Scientist: A tryptophan sits in a loop on the surface of this target, a Crp/Fnr family transcriptional regulator from Chloroflexota, and a nanobody is modelled against it.

The target: MGSPPSTRAGLNHANRRPSKRLKTFDFLRGLDDATLARLADSATWKVFAPNAVVFWEGDVESNLCYLQYGLLKVLKASPDGREQVLRFIGAGEIFNAIGVLAKKPNPATAMALEESGIWLIPRHALEEIVRTHPHTAMQIIENMADKIISLVALAVDLSLKTVEARFAKLLDYRSCKEE

The starting nanobody: QVQLVESGGGSVQAGGSLRLSCAASGNIPDKYIMGWFRQAPGKEREGVAALYSGNGKTYYADSVKGRFTVSLDNAKNTVYLQMNSLKPEDTALYYCAANVQQKGLSLFAEDFYDYWGQGTQVTVSA

Predicted structure:
């Protein structure tokens, strides 16, 4: 069970407490209090139960997502429930950059493995931040590059397993022929 | 809080077509999964098709691919199963089922679905 996070920093706003929910994002730490307040007003907080689907393959989502706590898996599944996990999303990560930035259907499904609290940042709020705070754009680009590296590693791993399985099958065939 | 009513079953000769309807009523969320299952005499109930209302994506068991088509009328909260090129092996009691909680990924498993209709009979004669 998780609640929205609380701030331990001594940040204060004149007539309103800072949005504790958003200040722990690495890419948001360089934003002024007024920008953070506007973002917090635009963002939606959602909590997903274990096994809940955050978005389905094919969904067109307009929100950049930030995982405040919990754990998600990103996967492709057959309708009988067989899964190929592509990656995991842990607390502190942004995701769905492809959906919100490319405006294309999600290529995979995201599912909560445990209770997960997620901020949904709408595209228009993201566009404002990127326009006024270019280093935030660079952080998002860097995050996407890290995900590409992870997908390359997965692709190599899957290729190696296929080679090993084919090699084992060949050895079995040779054993049967010697009979 | 959700009720499902199937209709459209009947008898048809092999090669024929039927269209089943599943009308959903009650507290229906904007996004849900509707599944079609069938149970032939003496057999386990099996999933044959599913549809996700959020983006219209459809799923089919191998045994019905290319012959069955599932579609959705959002205005009526009604899902259809168009069954073409019917075979005697398609004879079964057909059920619709709904998952409104969007939990799980096993679209052809019975325990994925929270709500079930009572079924409509489809009989295909040789």
């Amino acid at each position: 069970m998780g609640s929205p996070p609380s701030t331990r920093a001594g940040l204060n706003h004149a007539n309103r407490r800072p949005s504790k929910r958003l200040k722990t994002f690495d890419f948001l730490r360089g934003l002024d209090d007024a920008t953070l307040a506007r973002l917090a007003d635009s963002a939606t907080w959602k909590v997903f139960a274990p096994n809940a689907v955050v978005f389905w393959e094919g969904d067109v989502e307009s929100n950049l997502c930030y995982l405040q706590y919990g754990l998600l898996k990103v996967l492709k599944a057959s309708p009988d429930g067989r899964e190929q996990v592509l990656r995991f999303i842990g607390a502190g990560e942004i995701f769905n950059a492809i959906g919100v930035l490319a405006k294309k259907p999600n290529p995979a499904t995201a599912m909560a493995l445990e209770e997960s609290g997620i901020w949904l940042i709408p595209r228009h709020a993201l566009e404002e931040i990127v326009r006024t705070h270019p280093h935030t754009a660079m952080q998002i680009i860097e995050n996407m590059a890290d995900k590409i590296i992870s997908l390359v590693a997965l692709a190599v791993d899957l290729s190696l397993k296929t080679v090993e399985a084919r090699f084992a099958k060949l050895l079995d065939y040779r054993s049967c022929k010697e009979e | 809080q959700v009720q499902l009513v199937e209709s459209g079953g009947g008898s048809v000769q092999a090669g024929g077509s039927l269209r089943l309807s599943c009308a959903a009523s009650g507290n229906i969320p904007d996004k849900y999964i509707m599944g079609w299952f069938r149970q032939a005499p003496g057999k386990e109930r099996e999933g044959v098709a599913a549809l996700y209302s959020g983006n219209g994506k459809t799923y089919y068991a191998d045994s019905v691919k290319g012959r069955f088509t599932v579609s959705l009328d959002n205005a009526k909260n009604t899902v259809y199963l168009q069954m073409n090129s019917l075979k005697p092996e398609d004879t079964a009691l057909y059920y619709c089922a709904a998952n409104v909680q969007q939990k799980g990924l096993s679209l052809f498993a019975e325990d994925f679905y929270d709500y079930w209709g009572q079924g409509t009979q489809v009989t295909v004669s040789a």

Numbering sequentially along each chain, how do they meet?

Colleague: That tryptophan is Trp56. The binder's Ile33, Tyr52 and Leu105 rest against it, while CDR2 reaches the target's Glu57 to Asp59 and CDR3 spans from Asn51 to Pro79. These structures and all the outcomes come from computation, not experiment.

Scientist: Does binding get worse or better with Q102V?

Colleague: Worse, the prediction says. Gln102, in CDR3, hydrogen-bonds to the target's Trp56 and pairs backbones with Val53. With valine there is no reliable pose, perhaps because its short, nonpolar side chain cannot replace the amide. The starting design remains the incumbent, our best so far.

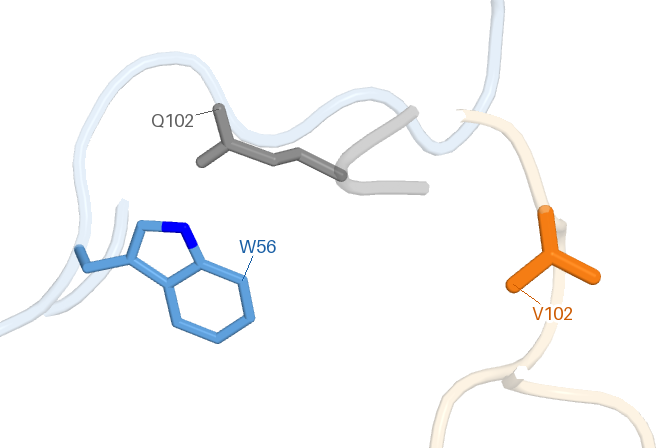
Q102V overlaid on the earlier pose near Trp56, with the old side chain gray, the new one orange and target residues blue. Dashes in these pictures mark polar contacts in a single prediction; the text follows the consensus of the predictions, so the two can differ.

Scientist: Would Y59W/S106R compromise the binder's hold?

Colleague: Unlikely; the predicted hold tightens greatly. In CDR2, Tyr59 lay against the target's Pro79, and the broader Trp59 reaches Trp56 too. In CDR3, Ser106 only grazed Pro79 to Gly81, whereas Arg106 hydrogen-bonds to the backbone of Asp80. Either change could be responsible, and both enter the new incumbent.

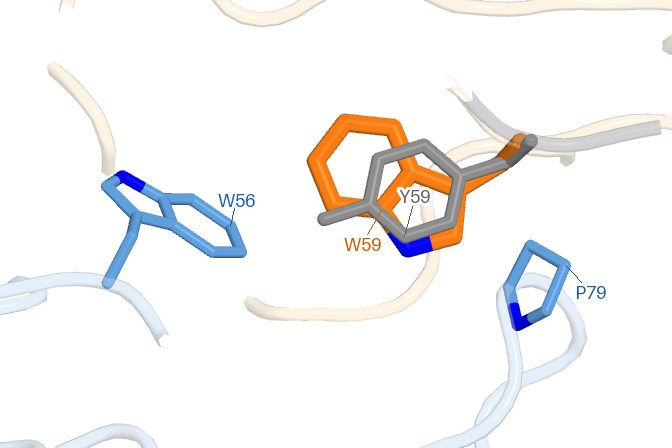
Y59W with the target's Trp56 and Pro79.

Scientist: How does K57N look for binding?

Colleague: Promising: predicted binding improves. Lys57 in CDR2 hardly met the target's Glu57, despite their opposite charges. Asn57 hydrogen-bonds to that residue's backbone, so a short amide seems the better fit, although the binder's Leu107 loses contact with Trp56. This becomes the incumbent.

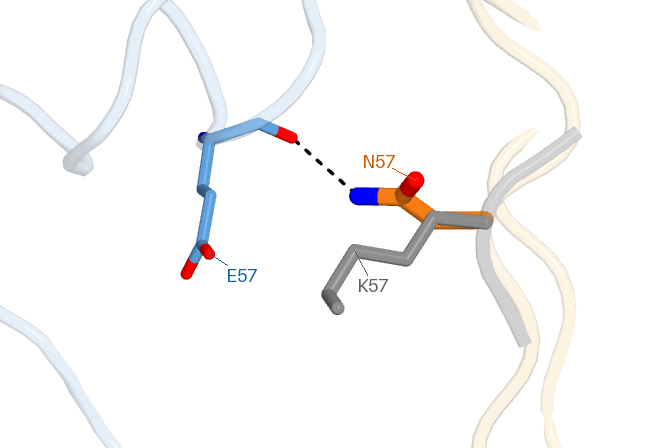
K57N with the target's Glu57.

Scientist: Would Q102V/K103V be a gain or a loss?

Colleague: A large predicted loss, with no dependable pose. Besides removing the Gln102 amide, it shortens its CDR3 neighbour Lys103, which lay along the target's Asn51 and Ala52. Q102V was unfavorable alone, but the share due to K103V is unknown.

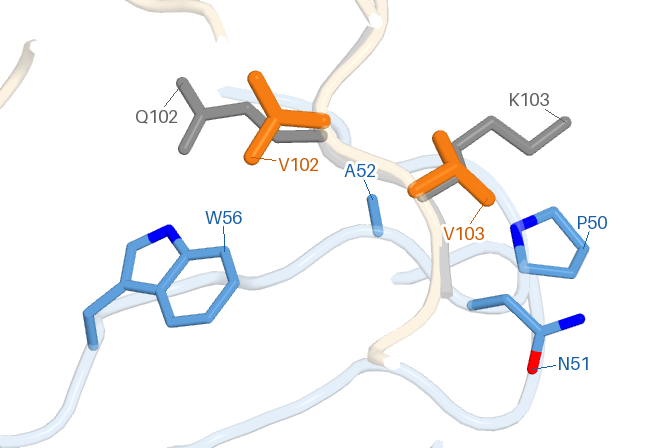
Q102V/K103V with the target's Pro50, Asn51, Ala52 and Trp56.

Scientist: Suppose someone swapped in Y52L/N55L/R106F. Would that be an upgrade?

Colleague: No, a steep predicted downgrade, and the model cannot place the binder confidently. In CDR2, Tyr52 and Asn55 both hydrogen-bonded to the target's Asp59, and Asn55 also to the Glu57 backbone. Leucine side chains can do neither, nor can phenylalanine keep Arg106's bond to Asp80. Leaving the aspartate without partners may be costly, but the changes cannot be separated.

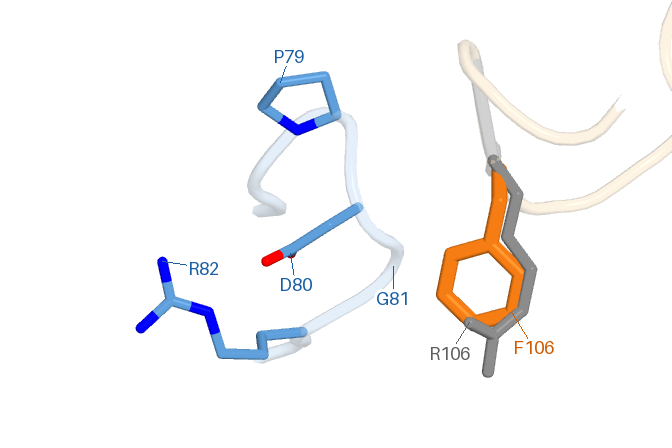
R106F overlaid on the earlier pose, with the target's Pro79, Asp80, Gly81 and Arg82.

Scientist: Is binding gained or reduced with L105P/R106S?

Colleague: Sharply reduced in the prediction, with no trustworthy pose. Leu105 in CDR3 nestled among the target's Trp56, Leu75 and Met111. Proline reaches less far and constrains the backbone, while serine gives up Arg106's hold on Asp80 and Gly81. Either could contribute.

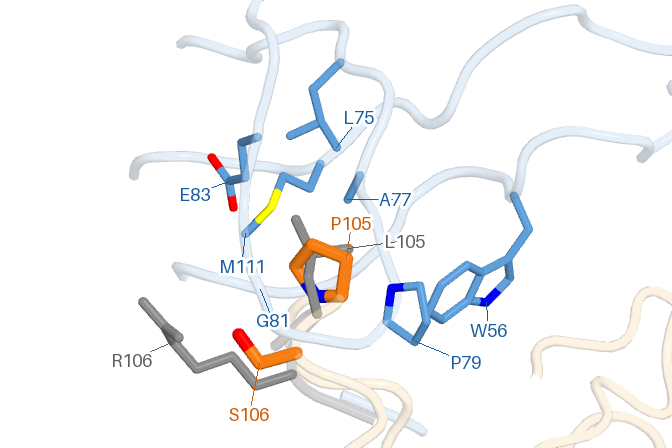
L105P/R106S with target residues including Trp56, Leu75, Gly81 and Met111.

Scientist: Can you tell me whether N55L/N57P/R106S makes binding worse or better?

Colleague: Much worse, most likely, and no convincing pose emerges. The binder's Asn55 and Asn57 bonded to the target's Glu57 backbone, Asn55 also to Asp59, and Arg106 to Asp80. Stripping polar anchors from CDR2 and CDR3 together plausibly explains it, without singling out any one.

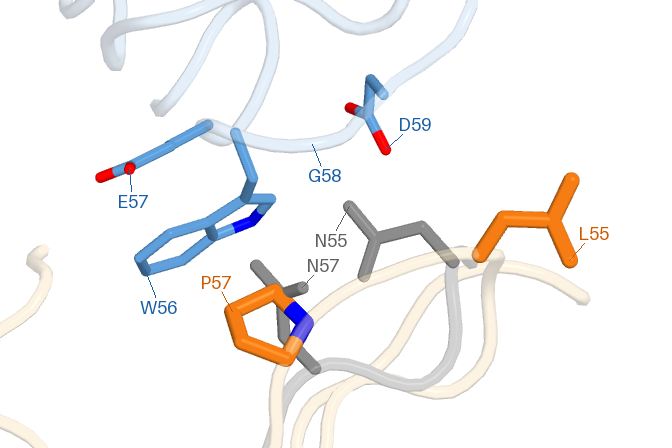
N55L/N57P overlaid on the earlier pose, with the target's Trp56 through Asp59.

Scientist: Would R106G weaken the hold?

Colleague: Yes, severely, by the prediction. Arg106 bonded to the target's Asp80 backbone and leaned on Gly81; glycine merely brushes Pro79 and Gly81. This change stands alone, so the position matters, presumably through side-chain contact, though glycine may also loosen CDR3.

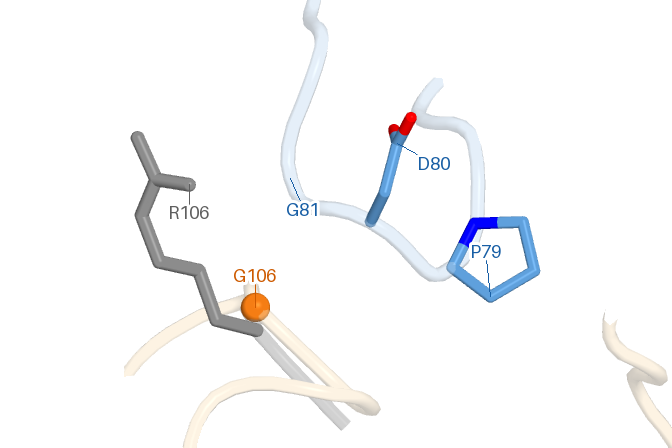
R106G with the target's Pro79, Asp80 and Gly81.

Scientist: How does K103R look?

Colleague: Unremarkable, with predicted binding about the same. Lys103 lay against the target's Asn51 and Ala52. Arginine keeps Ala52 and trades the Asn51 contact for a hydrogen bond to the Pro50 backbone, apparently an even exchange between long, basic side chains. The incumbent keeps lysine.

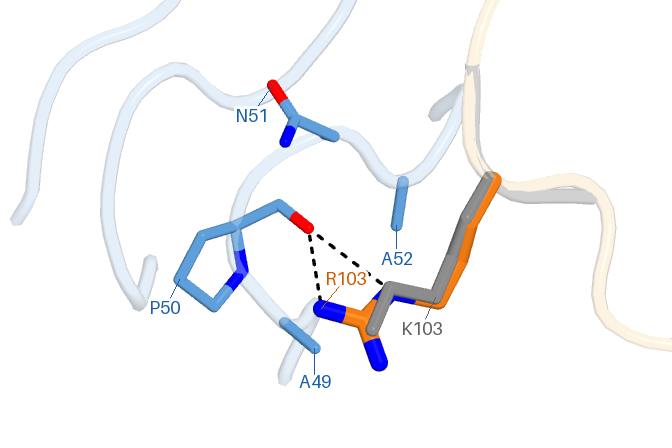
K103R with the target's Ala49 through Ala52.

Scientist: Is N55H/G104S a gain or a loss?

Colleague: A heavy computed loss, leaving the pose uncertain. Asn55 fitted against the target's Gly58 while bonding to Glu57 and Asp59, a geometry the bulkier histidine may not match. Gly104 in CDR3 paired backbones with Asn51, and serine might crowd that approach. I cannot tell which matters more.

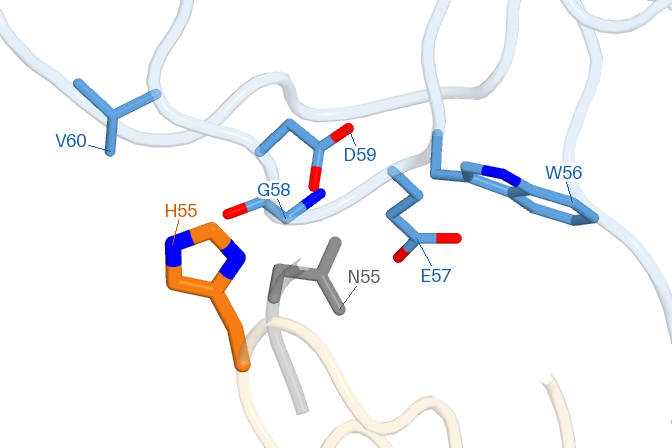
N55H with the target's Trp56 through Val60.

Scientist: Suppose R106P went in. An upgrade?

Colleague: No, a major downgrade in the model, which finds no secure pose. Arginine's contacts with the target's Asp80 and Gly81 are beyond a compact proline. Its ring could also distort CDR3 just where the binder's Leu107 and Phe108 pair backbones with Pro79.

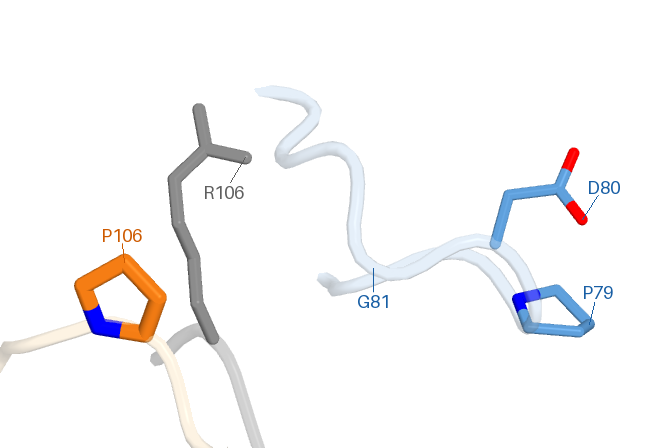
R106P with the target's Pro79, Asp80 and Gly81.

Scientist: Is binding gained or reduced with Y52K?

Colleague: Reduced, according to the prediction. Tyr52 lay against the target's Trp56 and Asp59 and hydrogen-bonded to the latter. Lysine still touches Trp56 and forms a salt bridge with Asp59, and the binder's Phe112 now meets Trp56 too. The contacts alone don't explain the decline; perhaps a rigid ring fills this space better than a flexible chain.

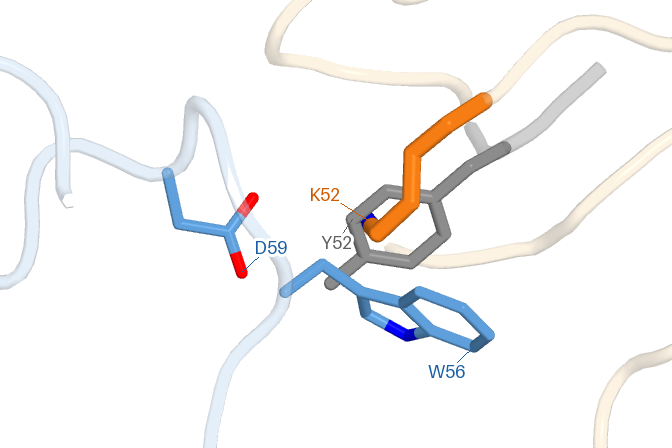
Y52K with the target's Trp56 and Asp59.

Scientist: Does binding get worse or better with L105K?

Colleague: Far worse, most likely, with no credible pose. Leu105 sat in the greasy patch formed by the target's Trp56, Leu75 and Met111. Lysine would bring a charge into it, and shedding water there is probably expensive.

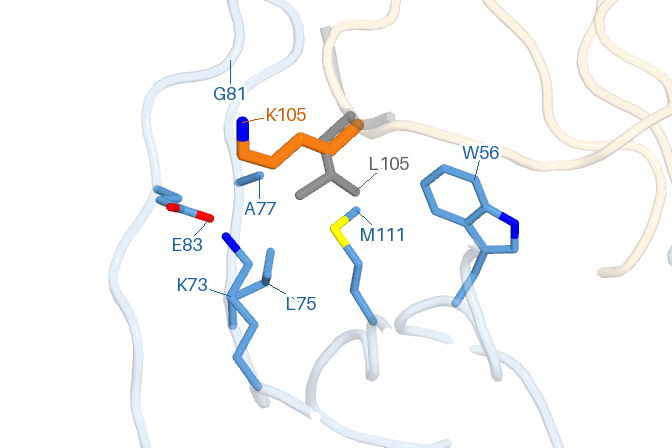
L105K with target residues including Trp56, Lys73, Leu75 and Met111.

Scientist: Would G54K/R106F/L107M compromise the hold?

Colleague: Unlikely; the hold is predicted to tighten. In CDR2, Gly54 scarcely reached the target's Asp59, and Lys54 rests against it. Phe106 gives up the Asp80 hydrogen bond but covers Gly81 and Glu83. Met107 keeps leucine's backbone pairing and contact with Pro79 and adds Trp56. Elsewhere, the binder's Phe112 meets Trp56, while its Lys31 comes near the target's like-charged Lys46. No change can take sole credit, but arginine is evidently replaceable at 106. All three enter the new incumbent.

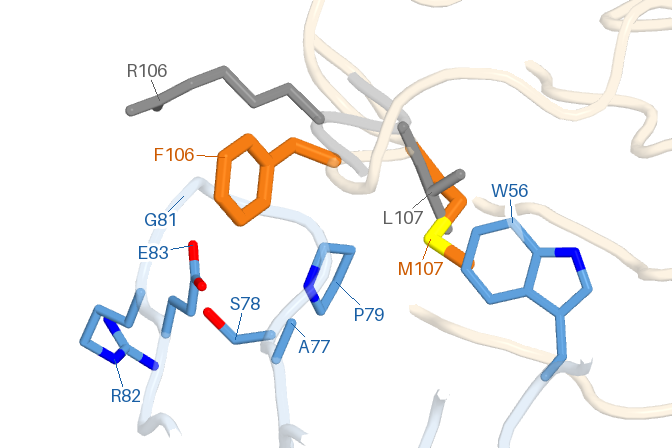
R106F/L107M with target residues including Trp56, Pro79, Gly81 and Glu83.

Scientist: How does N57K/F108E look for binding?

Colleague: Very poor; predicted binding deteriorates badly, and the pose is unresolved. Restoring Lys57 undoes the favorable asparagine, which bonded to the target's Glu57 backbone. Phe108 in CDR3 covered Pro79 and Asp80, and glutamate replaces its ring with a negative charge beside that aspartate. Both may hurt.

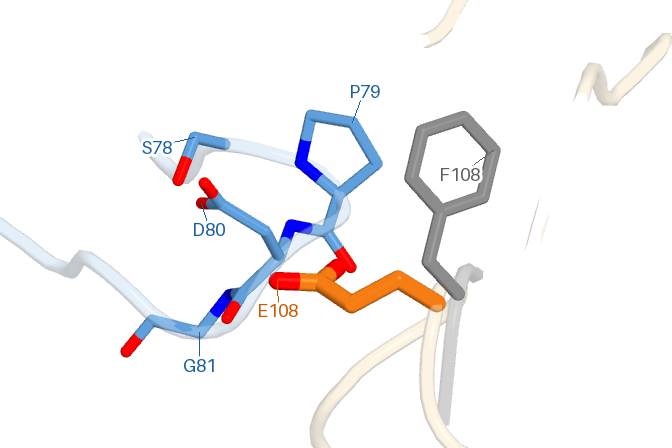
F108E overlaid on the earlier pose, with the target's Ser78 through Gly81.

Scientist: Which design comes out best overall?

Colleague: The one carrying G54K/K57N/Y59W/S106F/L107M relative to the start. It has a confidently modelled interface and is predicted to bind far better than the starting nanobody.

Its sequence: QVQLVESGGGSVQAGGSLRLSCAASGNIPDKYIMGWFRQAPGKEREGVAALYSKNGNTWYADSVKGRFTVSLDNAKNTVYLQMNSLKPEDTALYYCAANVQQKGLFMFAEDFYDYWGQGTQVTVSA

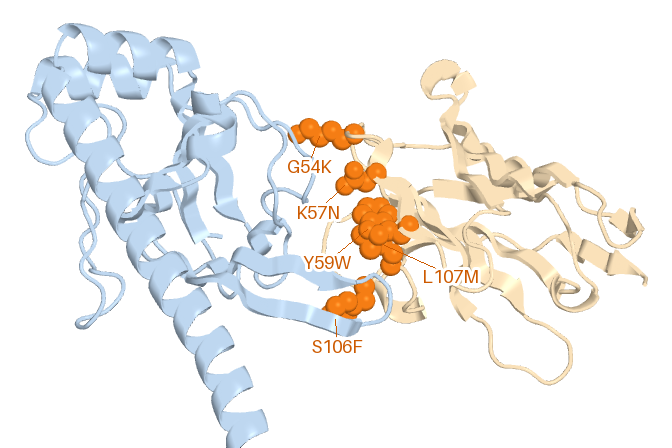
The final complex, with the target pale blue, the binder pale orange and side chains that differ from the start as orange spheres.

Scientist: So what does this target want from a binder?

Colleague: The predictions favor nonpolar cover around its Trp56, from the binder's Ile33, Tyr52, Leu105, Met107 and Phe112, with Leu105 also reaching Leu75 and Met111. Gln102 adds a hydrogen bond to the tryptophan. Along the target's Glu57 to Asp59, they favor hydrogen bonding from Tyr52, Asn55 and Asn57. Around its Pro79 to Glu83, they favor large side chains: Trp59, Phe108, and arginine or phenylalanine at 106. Position 103 accepts lysine or arginine, and CDR3 should keep its backbone pairing with the target's Asn51, Val53 and Pro79.

They disfavor lysine at 52 or 105, valine at 102, and glycine or proline at 106. Replacing Asn55, Gly104 or Phe108 also looks risky, although that evidence comes only from combined changes.